# Mutating an antibody Fv against a muconolactone isomerase domain

The target is a muconolactone isomerase domain-containing protein from Bacteroidota.

Target sequence: MKRVQVNIINYLNKITNLQELMPKEFAVVGQWKEQGILEHLYVKDDNTGAFLVFKDTDEARVKELISTLPMFKYFDNVVYSSTEMQF

Starting Fv, numbered sequentially along each chain: VH: QVQLVQSGGGLVQPGGSLRVSCAASGFTLSDYSIDWVRQAPGKGFEWVGRSGREDDDPTTEYAASVRGRFTISRHTSEDLLYLELNTVKTEDTAVYFCARAPLYDPDSDDPDYKSGIWGQGTMVTVSS VL: DIQMTQSPSSVSASVGDRVIITCRASQGIIFLLAWYQQKPGRAPRLLIYDASTLASGVPSRFSGRGSGTEFTLTINSLQPEDFATYYCQQLLRLPFTFGGGTKVEIK

A model of the two together, with the target as the first chain:
Amino acid sequence: MKRVQVNIINYLNKITNLQELMPKEFAVVGQWKEQGILEHLYVKDDNTGAFLVFKDTDEARVKELISTLPMFKYFDNVVYSSTEMQF
Amino acid sequence: QVQLVQSGGGLVQPGGSLRVSCAASGFTLSDYSIDWVRQAPGKGFEWVGRSGREDDDPTTEYAASVRGRFTISRHTSEDLLYLELNTVKTEDTAVYFCARAPLYDPDSDDPDYKSGIWGQGTMVTVSS
Amino acid sequence: DIQMTQSPSSVSASVGDRVIITCRASQGIIFLLAWYQQKPGRAPRLLIYDASTLASGVPSRFSGRGSGTEFTLTINSLQPEDFATYYCQQLLRLPFTFGGGTKVEIK
């Protein structure tokens, strides 16, 4: 079973309109979860970004989805990994 | 002095309409999102809606309990924000507050950016 | 909707006491949590935003901690003017829900 793993590096303490952007960001990722394409979202404990796990898709589609996030222009780096689930 | 000054309110019958206003003083309304929050007598708070800042995302959001009945409008040339309560119910009886969230900007030299600003509140009573 | 549960619902304490108020979210809210103080007949006053950032003009005896689902407001040396009701609010997901409040009474 294939998964696309995404590591977002995003320093939240540097975003000046975070209280307006974050609810919009979470509305979008909530939509992806409801649609079934986003399986997991993990926010890093040090507030430096997130890990996302996408299913039933490919890396090109995930890059397109990530680019639509309200906070995308503030991301310091995004690393995509195509993976195969072992268990 | 940065403040939000409210006016309007009062007594309205069920099914009626009423308008509450919120005036910005000492800051430019178009630069900020403003929330409406209500508190029923002797109870806690309920978020009512948000008018998004005009320079970034001019969207308006409503709580499900008021969506379709309440309208938030901005008159930014006058630094005024309105909450229009339509088709009111007895459960809409509350003190209504407008509020500006603190600006998260560590580089700002605005002395009020961290304070969060609340209006003084406006009582709306829905009763026959 | 994210449910915010505050505890205790009330507390009686003496001047100089340390008071701890807890707020629990039904889902993770990262650090997007505010604390407010409200005295009877008045608008709430922002104390803490982003879980731990002290609002302007708020005395340093107030502090906030937490991330994810569990948050605390601490009043380190209770003063007579701290008699009030305290509320938390999450600001991550619409609707921006509040806790039920904690009434702090001075003995």
């Amino acid at each position: 079973m294939k998964r696309v793993q995404v590591n977002i590096i995003n320093y939240l303490n540097k975003i000046t309109n975070l209280q307006e952007l974050m609810p919009k960001e979470f509305a979008v990722v909530g939509q992806w979860k409801e649609q079934g394409i986003l399986e997991h979202l993990y926010v890093k404990d040090d507030n430096t970004g997130a890990f996302l796990v996408f299913k039933d898709t490919d890396e090109a589609r995930v890059k397109e989805l990530i680019s639509t996030l309200p906070m995308f222009k503030y991301f310091d780096n995004v690393v995509y990994s195509s993976t195969e689930m072992q268990f | 002095q940065v403040q939000l000054v409210q006016s309007g309110g009062g007594l309205v019958q069920p099914g009626g309409s009423l308008r509450v206003s919120c005036a910005a003083s000492g800051f430019t309304l178009s630069d900020y999102s403003i929330d409406w929050v209500r508190q029923a007598p002797g109870k806690g708070f309920e978020w009512v809606g948000r008018s998004g800042r005009e320079d970034d995302d001019p969207t308006t959001e409503y709580a499900a309990s008021v969506r379709g009945r309440f309208t938030i409008s901005r008159h930014t040339s006058e630094d005024l924000l309105y909450l229009e309560l339509n088709t009111v119910k007895t459960e809409d009886t509350a003190v209504y507050f407008c509020a500006r969230a603190p600006l998260y900007d560590p580089d700002s030299d605005d002395p009020d950016y961290k304070s969060g600003i609340w209006g003084q509140g406006t009582m709306v009573t829905v009763s026959s | 909707d994210i449910q915010m549960t505050q505890s205790p619902s009330s507390v009686s304490a003496s001047v100089g006491d340390r008071v701890i108020i807890t707020c629990r979210a039904s889902q993770g809210i990262i650090f997007l949590l505010a604390w407010y103080q409200q005295k009877p007949g008045r608008a709430p006053r922002l104390l803490i935003y982003d879980a731990s950032t002290l609002a302007s003009g708020v005395p340093s005896r107030f502090s906030g901690r937490g991330s994810g689902t569990e948050f605390t407001l601490t009043i380190n040396s209770l003063q007579p003017e701290d008699f009030a009701t305290y509320y938390c609010q999450q600001l991550l997901r619409l609707p921006f829900t509040f806790g039920g409040g904690t009434k702090v009474e001075i003995k």

All structures and binding outcomes described here are computed predictions, not measurements.

## The VL loops and VH CDR-H3

Step 1. VH A101 grazes target Q19, and VL I30 packs against target M22, F26 and V43. What does VH A101L/VL I30V do?

Prediction: The pair is predicted to be strongly deleterious, so the starting Fv remains the parent sequence. No reliable pose emerges. Crowding near Q19 or weaker hydrophobic packing by the shorter valine could be responsible.

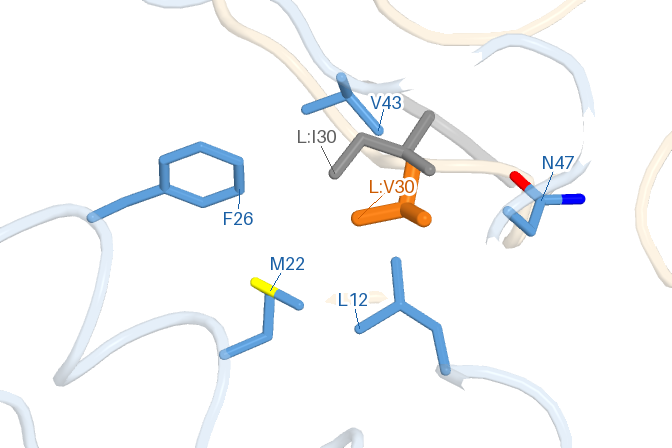
VL I30V beside target L12, M22, F26, V43 and N47, with the old side chain gray, the new one orange and target residues blue. Only one of the repeated predictions is pictured each time, with dashes for its possible hydrogen bonds; the discussion ignores those that don't recur across predictions.

Step 2. VH L103 brushes target T16, while VL R93 and F96 rest on target F26 and P23, respectively. How does VH L103I/VL R93Y/F96L fare?

Prediction: It is expected to be deleterious and is dropped. VH I103 meets target N17 and VL Y93 keeps the F26 contact, but VL L96 loses P23, perhaps because leucine lacks the ring's reach.

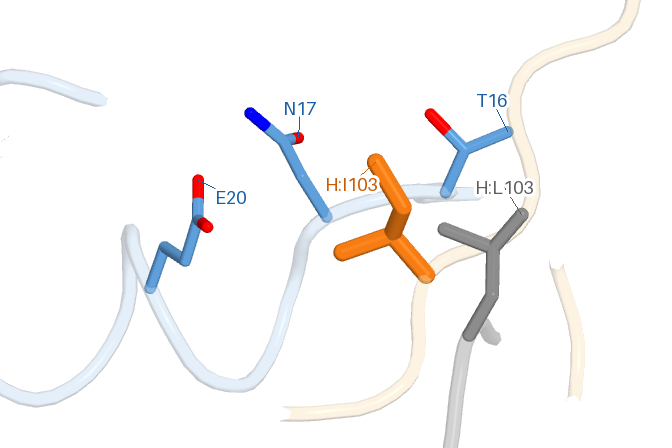
VH L103I with target T16, N17 and E20.

Step 3. VH D57 forms a salt bridge with target K24, and VH P102 grazes Q19. VH Y104 packs against target N13, I15 and T16 and hydrogen-bonds to the N13 backbone. What follows from VH D57S/P102S/Y104N?

Prediction: The computed effect is neutral, and the parent sequence stays. The new residues make glancing contact at most. VH D56 gains a salt bridge to target K24, which may offset the losses, although positive VH R53 also approaches that lysine.

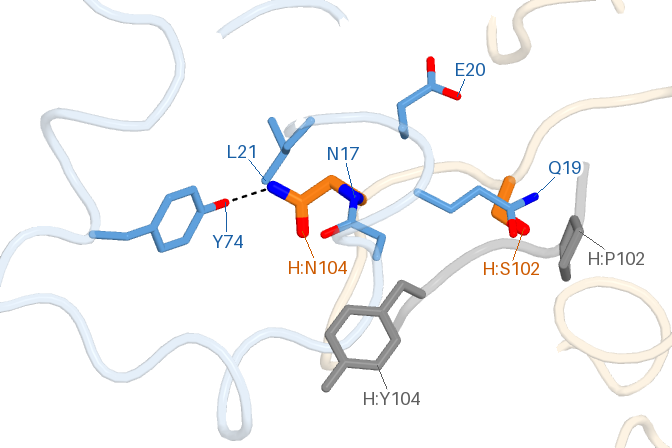
VH Y104N/P102S with target N17, Q19, E20, L21 and Y74, the old binder overlaid on the new pose.

Step 4. VH L103 and Y104 lie by target T16, and VL F96 covers target P23. What is the effect of VH L103F/Y104W/VL F96Y?

Prediction: These mutations are predicted to be deleterious and are discarded. VH F103 only skims the target, VH W104 keeps T16 but loses N13 and I15, and VL Y96 stays on P23. VL L32 gains packing, but VH S33 loses a hydrogen bond to target E20, suggesting that the added bulk shifts the fit.

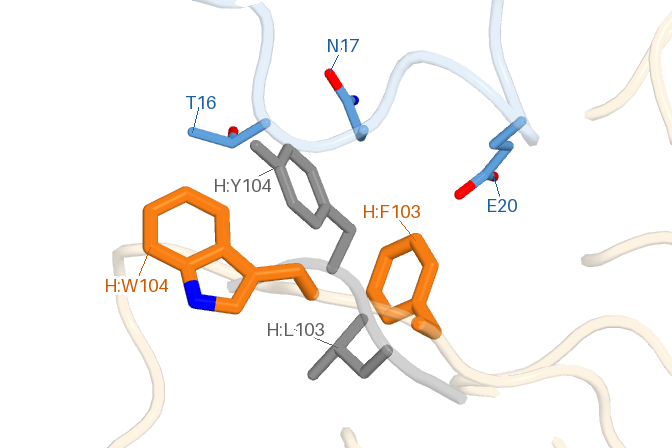
VH Y104W/L103F with target T16, N17 and E20, the old binder overlaid on the new pose.

Step 5. VL D50 lightly touches target Q19, and VL F96 sits on target P23. What happens with VL D50H/F96W?

Prediction: A deleterious effect is expected, and neither mutation is kept. Both positions retain their contacts, while VL I30 loses target F26 and VH D56 gains a salt bridge to K24. These mixed changes offer no clear explanation.

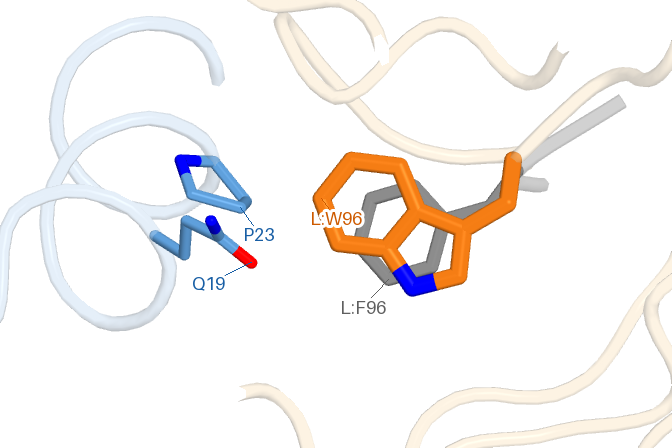
VL F96W with target Q19 and P23.

## Around target L18, M22 and F26

Step 6. VH D105 lies against target T16, and VL F31 against target L12, L18 and N47. How does VH D105G/VL F31N compare with the parent sequence?

Prediction: It is predicted to be strongly deleterious and is set aside. The complex cannot be modelled with confidence. Asparagine may cover the target leucines poorly, and glycine may loosen CDR-H3.

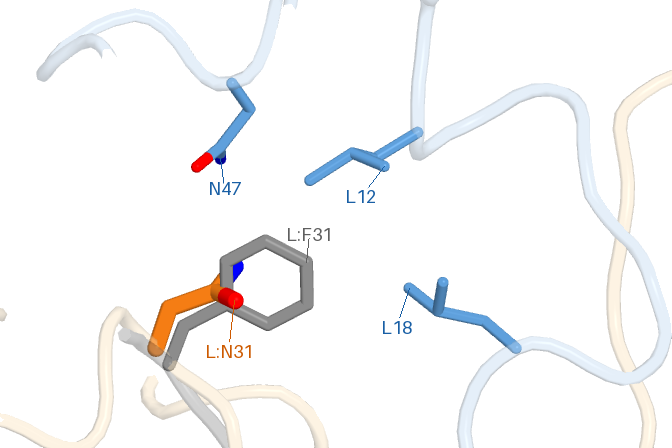
VL F31N with target L12, L18 and N47.

Step 7. VH P58 has no stable target contact, while VL L92 packs against target M22 and F26. What does VH P58G/VL L92T bring?

Prediction: The pair is predicted to be beneficial and enters the parent sequence. VL T92 keeps both contacts, and VH G58 still has none. VH D56 gains a salt bridge to target K24, and VL L32 reaches L18. The loops may settle more favorably, though neither mutation can be credited alone.

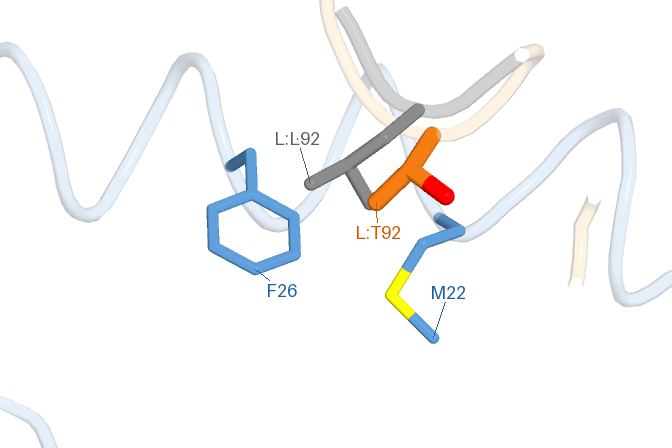
VL L92T with target M22 and F26.

Step 8. VH D57 pairs with target K24, and VL F31 still contacts target L12, L18 and N47. What results from VH D57L/VL F31L?

Prediction: The modelled effect is deleterious, leaving the parent sequence unchanged. VH L57 forfeits the salt bridge, and VL L31 loses target L12. Since the same bridge disappears in neutral step 3, the missing ring may matter more.

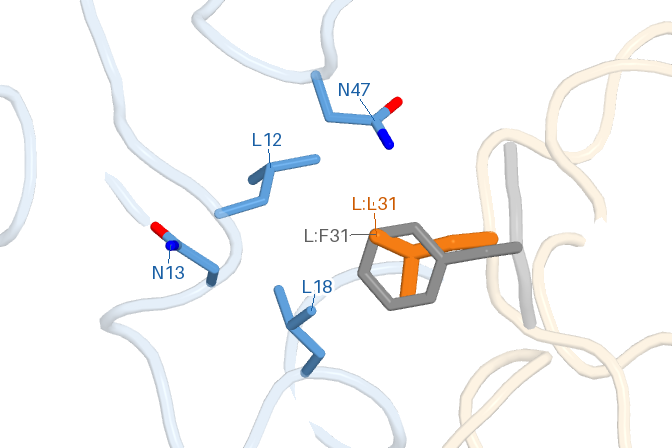
VL F31L with target L12, N13, L18 and N47.

Step 9. VH Y104 now rests on target T16, while VL F31 spans target L12, L18 and N47. How does VH Y104R/VL F31T perform?

Prediction: It is expected to be deleterious and is not retained. VH R104 reaches target L18, but VL T31 merely grazes N47. Lost aromatic packing is a plausible cause.

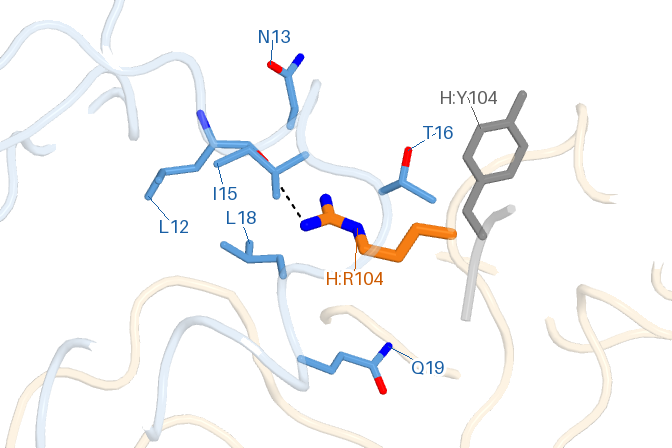
VH Y104R with target L12, N13, I15, T16, L18 and Q19, the old binder overlaid on the new pose.

Step 10. VL F31 has those same three partners, and VL L94 just reaches target P23. What does VL F31Y/L94Y do?

Prediction: A beneficial effect is predicted, and both mutations carry forward. VL Y31 holds target L18 and N47, and VL Y94 packs against P23. Aromatic rings suit proline's flat, nonpolar surface, which may outweigh Y31 losing target L12 and VL T92 losing M22.

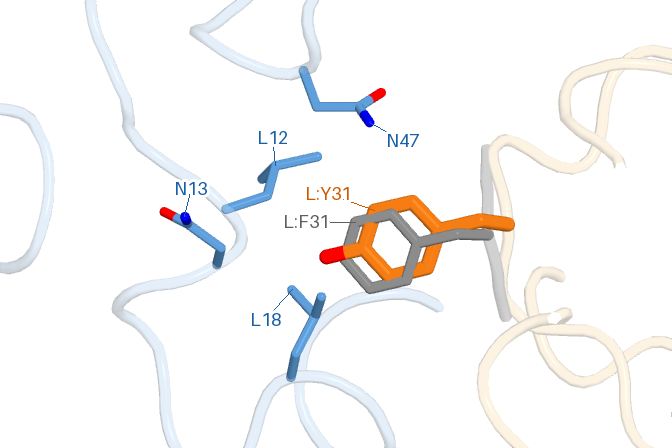
VL F31Y with target L12, N13, L18 and N47.

## VL CDR-L3 and its neighbors

Step 11. VL T92 contacts target F26, and VL Y94 contacts target P23. What is expected of VL T92N/Y94S?

Prediction: This combination is computed to be strongly deleterious and is dropped. No dependable pose is found. Small polar side chains probably match this nonpolar stretch of target helix poorly.

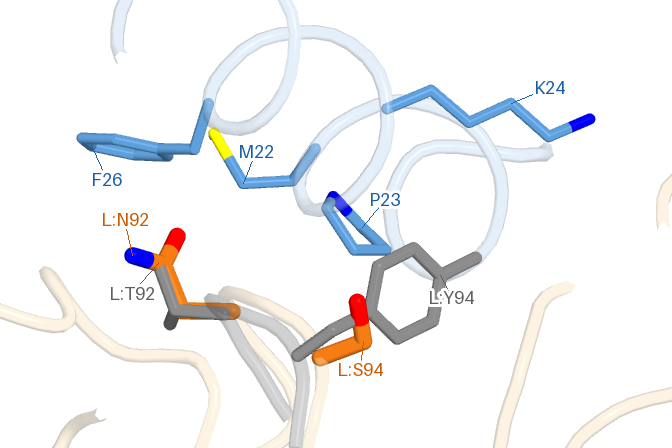
VL T92N/Y94S with target M22, P23, K24 and F26, the variant overlaid on the earlier design's pose.

Step 12. VL D50 now hydrogen-bonds to target Q19, and VL T92 leans on target F26. How does VL D50Q/T92Y fare?

Prediction: The pair is predicted to be deleterious, so the parent sequence stands. VL Q50 loses the hydrogen bond. VL Y92 adds target M22, but VL I30 loses M22 and F26. Despite new contacts elsewhere, the large tyrosine may displace a useful neighbor.

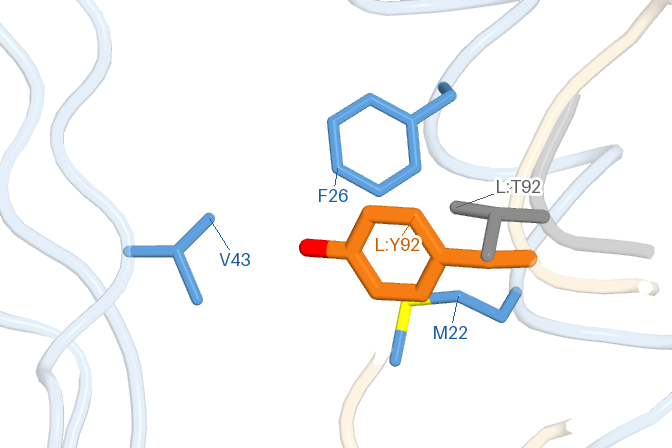
VL T92Y with target M22, F26 and V43.

Step 13. VH D57 bridges to target K24, VH Y104 now skims I15, T16 and Q19, and VL T92 touches F26. What follows from VH D57E/Y104F/VL T92L?

Prediction: The expected effect is deleterious, and nothing is kept. VH F104 packs against target T16 and VL L92 against M22 and F26, while VH E57 loses the salt bridge. Conserving charge need not conserve geometry, though the contacts do not single out a cause.

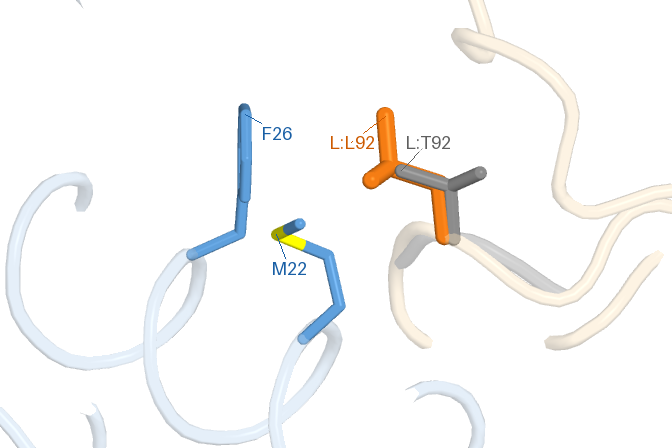
VL T92L with target M22 and F26.

Step 14. VL Y31 lies on target L18 and N47, and VL Y94 on target P23. What happens with VL Y31R/Y94D?

Prediction: These mutations are predicted to be strongly deleterious and are discarded. VL R31 keeps target L18 and hydrogen-bonds to the L12 and I15 backbone, and VH R53 pairs with E20. VL D94 loses P23, however, and the polar gains apparently cannot replace the two rings.

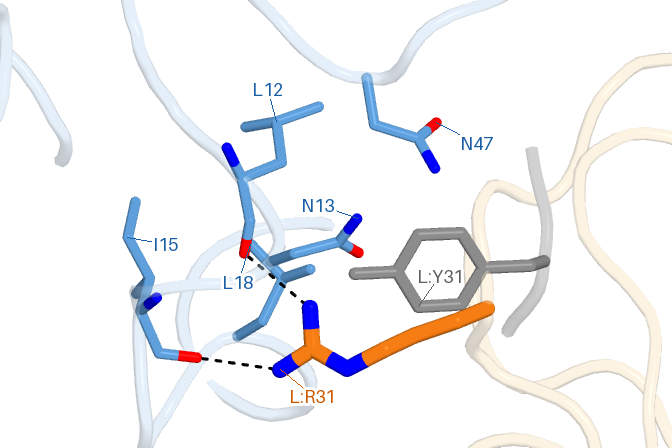
VL Y31R with target L12, N13, I15, L18 and N47.

## Along the target helix from L18 to K24

Step 15. VH G52 has no lasting target contact. VH D56 pairs with target K24 but sits near negative E20, and VH Y104 brushes target I15, T16 and Q19. What is the effect of VH G52D/D56N/Y104L?

Prediction: The set is predicted to be beneficial and joins the parent sequence. VH D52 forms a salt bridge with target K24, while VH N56 packs against E20 and K24 and hydrogen-bonds to the E20 backbone. VH R53 pairs with E20, VH T59 hydrogen-bonds to K24, and VH L104 and P106 meet T16. Moving the negative charge plausibly relieves repulsion while preserving attraction to the lysine, although no mutation is tested alone.

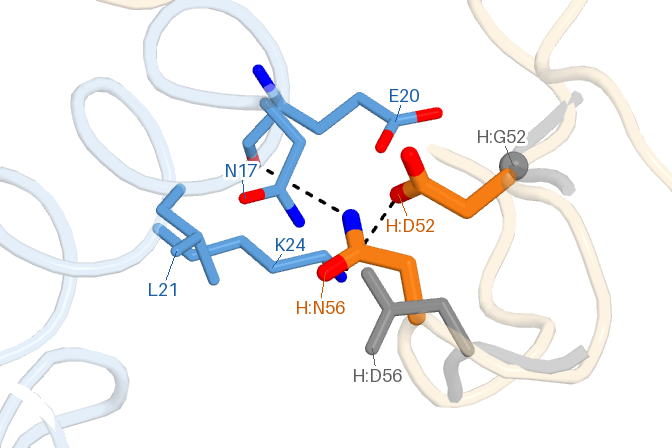
VH D56N/G52D with target N17, E20, L21 and K24.

Step 16. VL L91 grazes target Q19 and P23, and VL Y94 packs against P23. How does VL L91K/Y94P compare?

Prediction: A strongly deleterious effect is computed, and the pair is rejected. Both new residues only skim the target, and VH D52 and P106 lose packing, although VL Y31 gains contacts. Uncovering target P23 and introducing an unpaired lysine may both be costly.

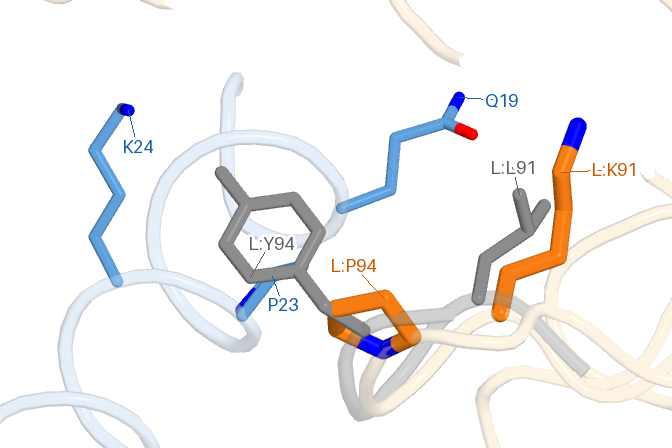
VL L91K/Y94P with target Q19, P23 and K24.

Step 17. VH D105 now lacks a stable contact, VL L32 touches target L18 and M22, and VL R93 touches F26. What does VH D105K/VL L32Y/R93V do?

Prediction: It is predicted to be strongly deleterious and is not adopted. Both VL positions keep their partners, and VH K105 reaches target T16, which VH P106 loses. VH N56 trades its E20 backbone bond and K24 packing for a hydrogen bond to target N17. This suggests a shifted fit but hardly explains so large an effect.

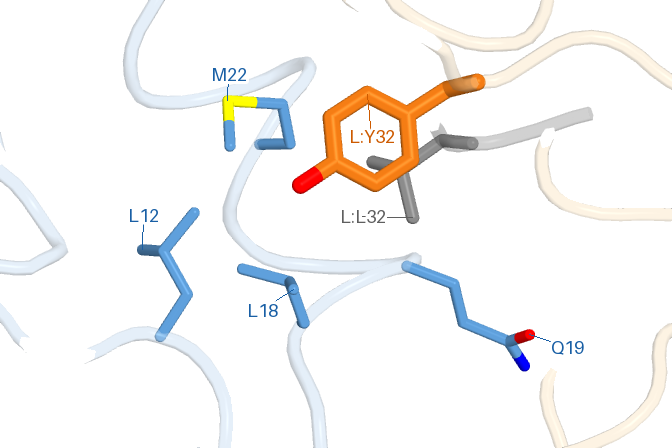
VL L32Y with target L12, L18, Q19 and M22.

## The whole interface

The best design comes from step 15 and carries VH G52D/D56N/P58G/Y104L and VL F31Y/L92T/L94Y. Together, these mutations are predicted to be strongly beneficial relative to the start, with a confidently modelled interface.

Final Fv: VH: QVQLVQSGGGLVQPGGSLRVSCAASGFTLSDYSIDWVRQAPGKGFEWVGRSDREDNDGTTEYAASVRGRFTISRHTSEDLLYLELNTVKTEDTAVYFCARAPLLDPDSDDPDYKSGIWGQGTMVTVSS VL: DIQMTQSPSSVSASVGDRVIITCRASQGIIYLLAWYQQKPGRAPRLLIYDASTLASGVPSRFSGRGSGTEFTLTINSLQPEDFATYYCQQLTRYPFTFGGGTKVEIK

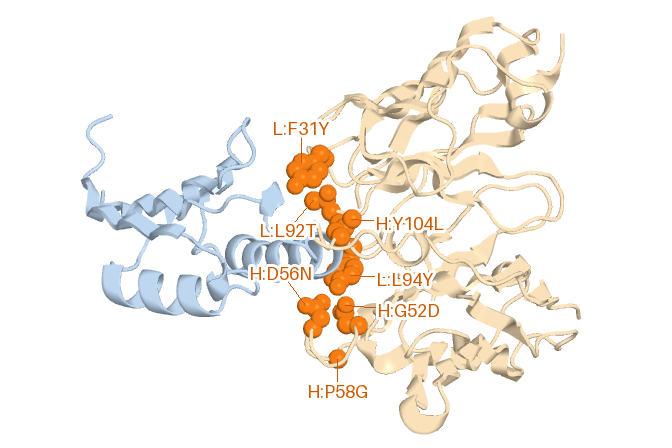
The final complex, with the target pale blue, the binder pale orange and side chains that differ from the start as orange spheres.

On the VL side, the predictions favor nonpolar packing: I30 and L32 against the target patch around M22, an aromatic residue at position 31 over target L18, and Y94 and F96 on target P23. Beside target F26, they favor compact T92 alongside R93.

On the VH side, they favor matched polar groups: S33 and R53 for target E20, D52 and T59 for target K24, and uncharged N56 touching both. Leucine suffices at VH 104, against target T16.

The predictions disfavor removing the rings at VL 31 or 94, replacing VL F96, and enlarging VL T92. Because every step combines mutations, each of these preferences is an inference.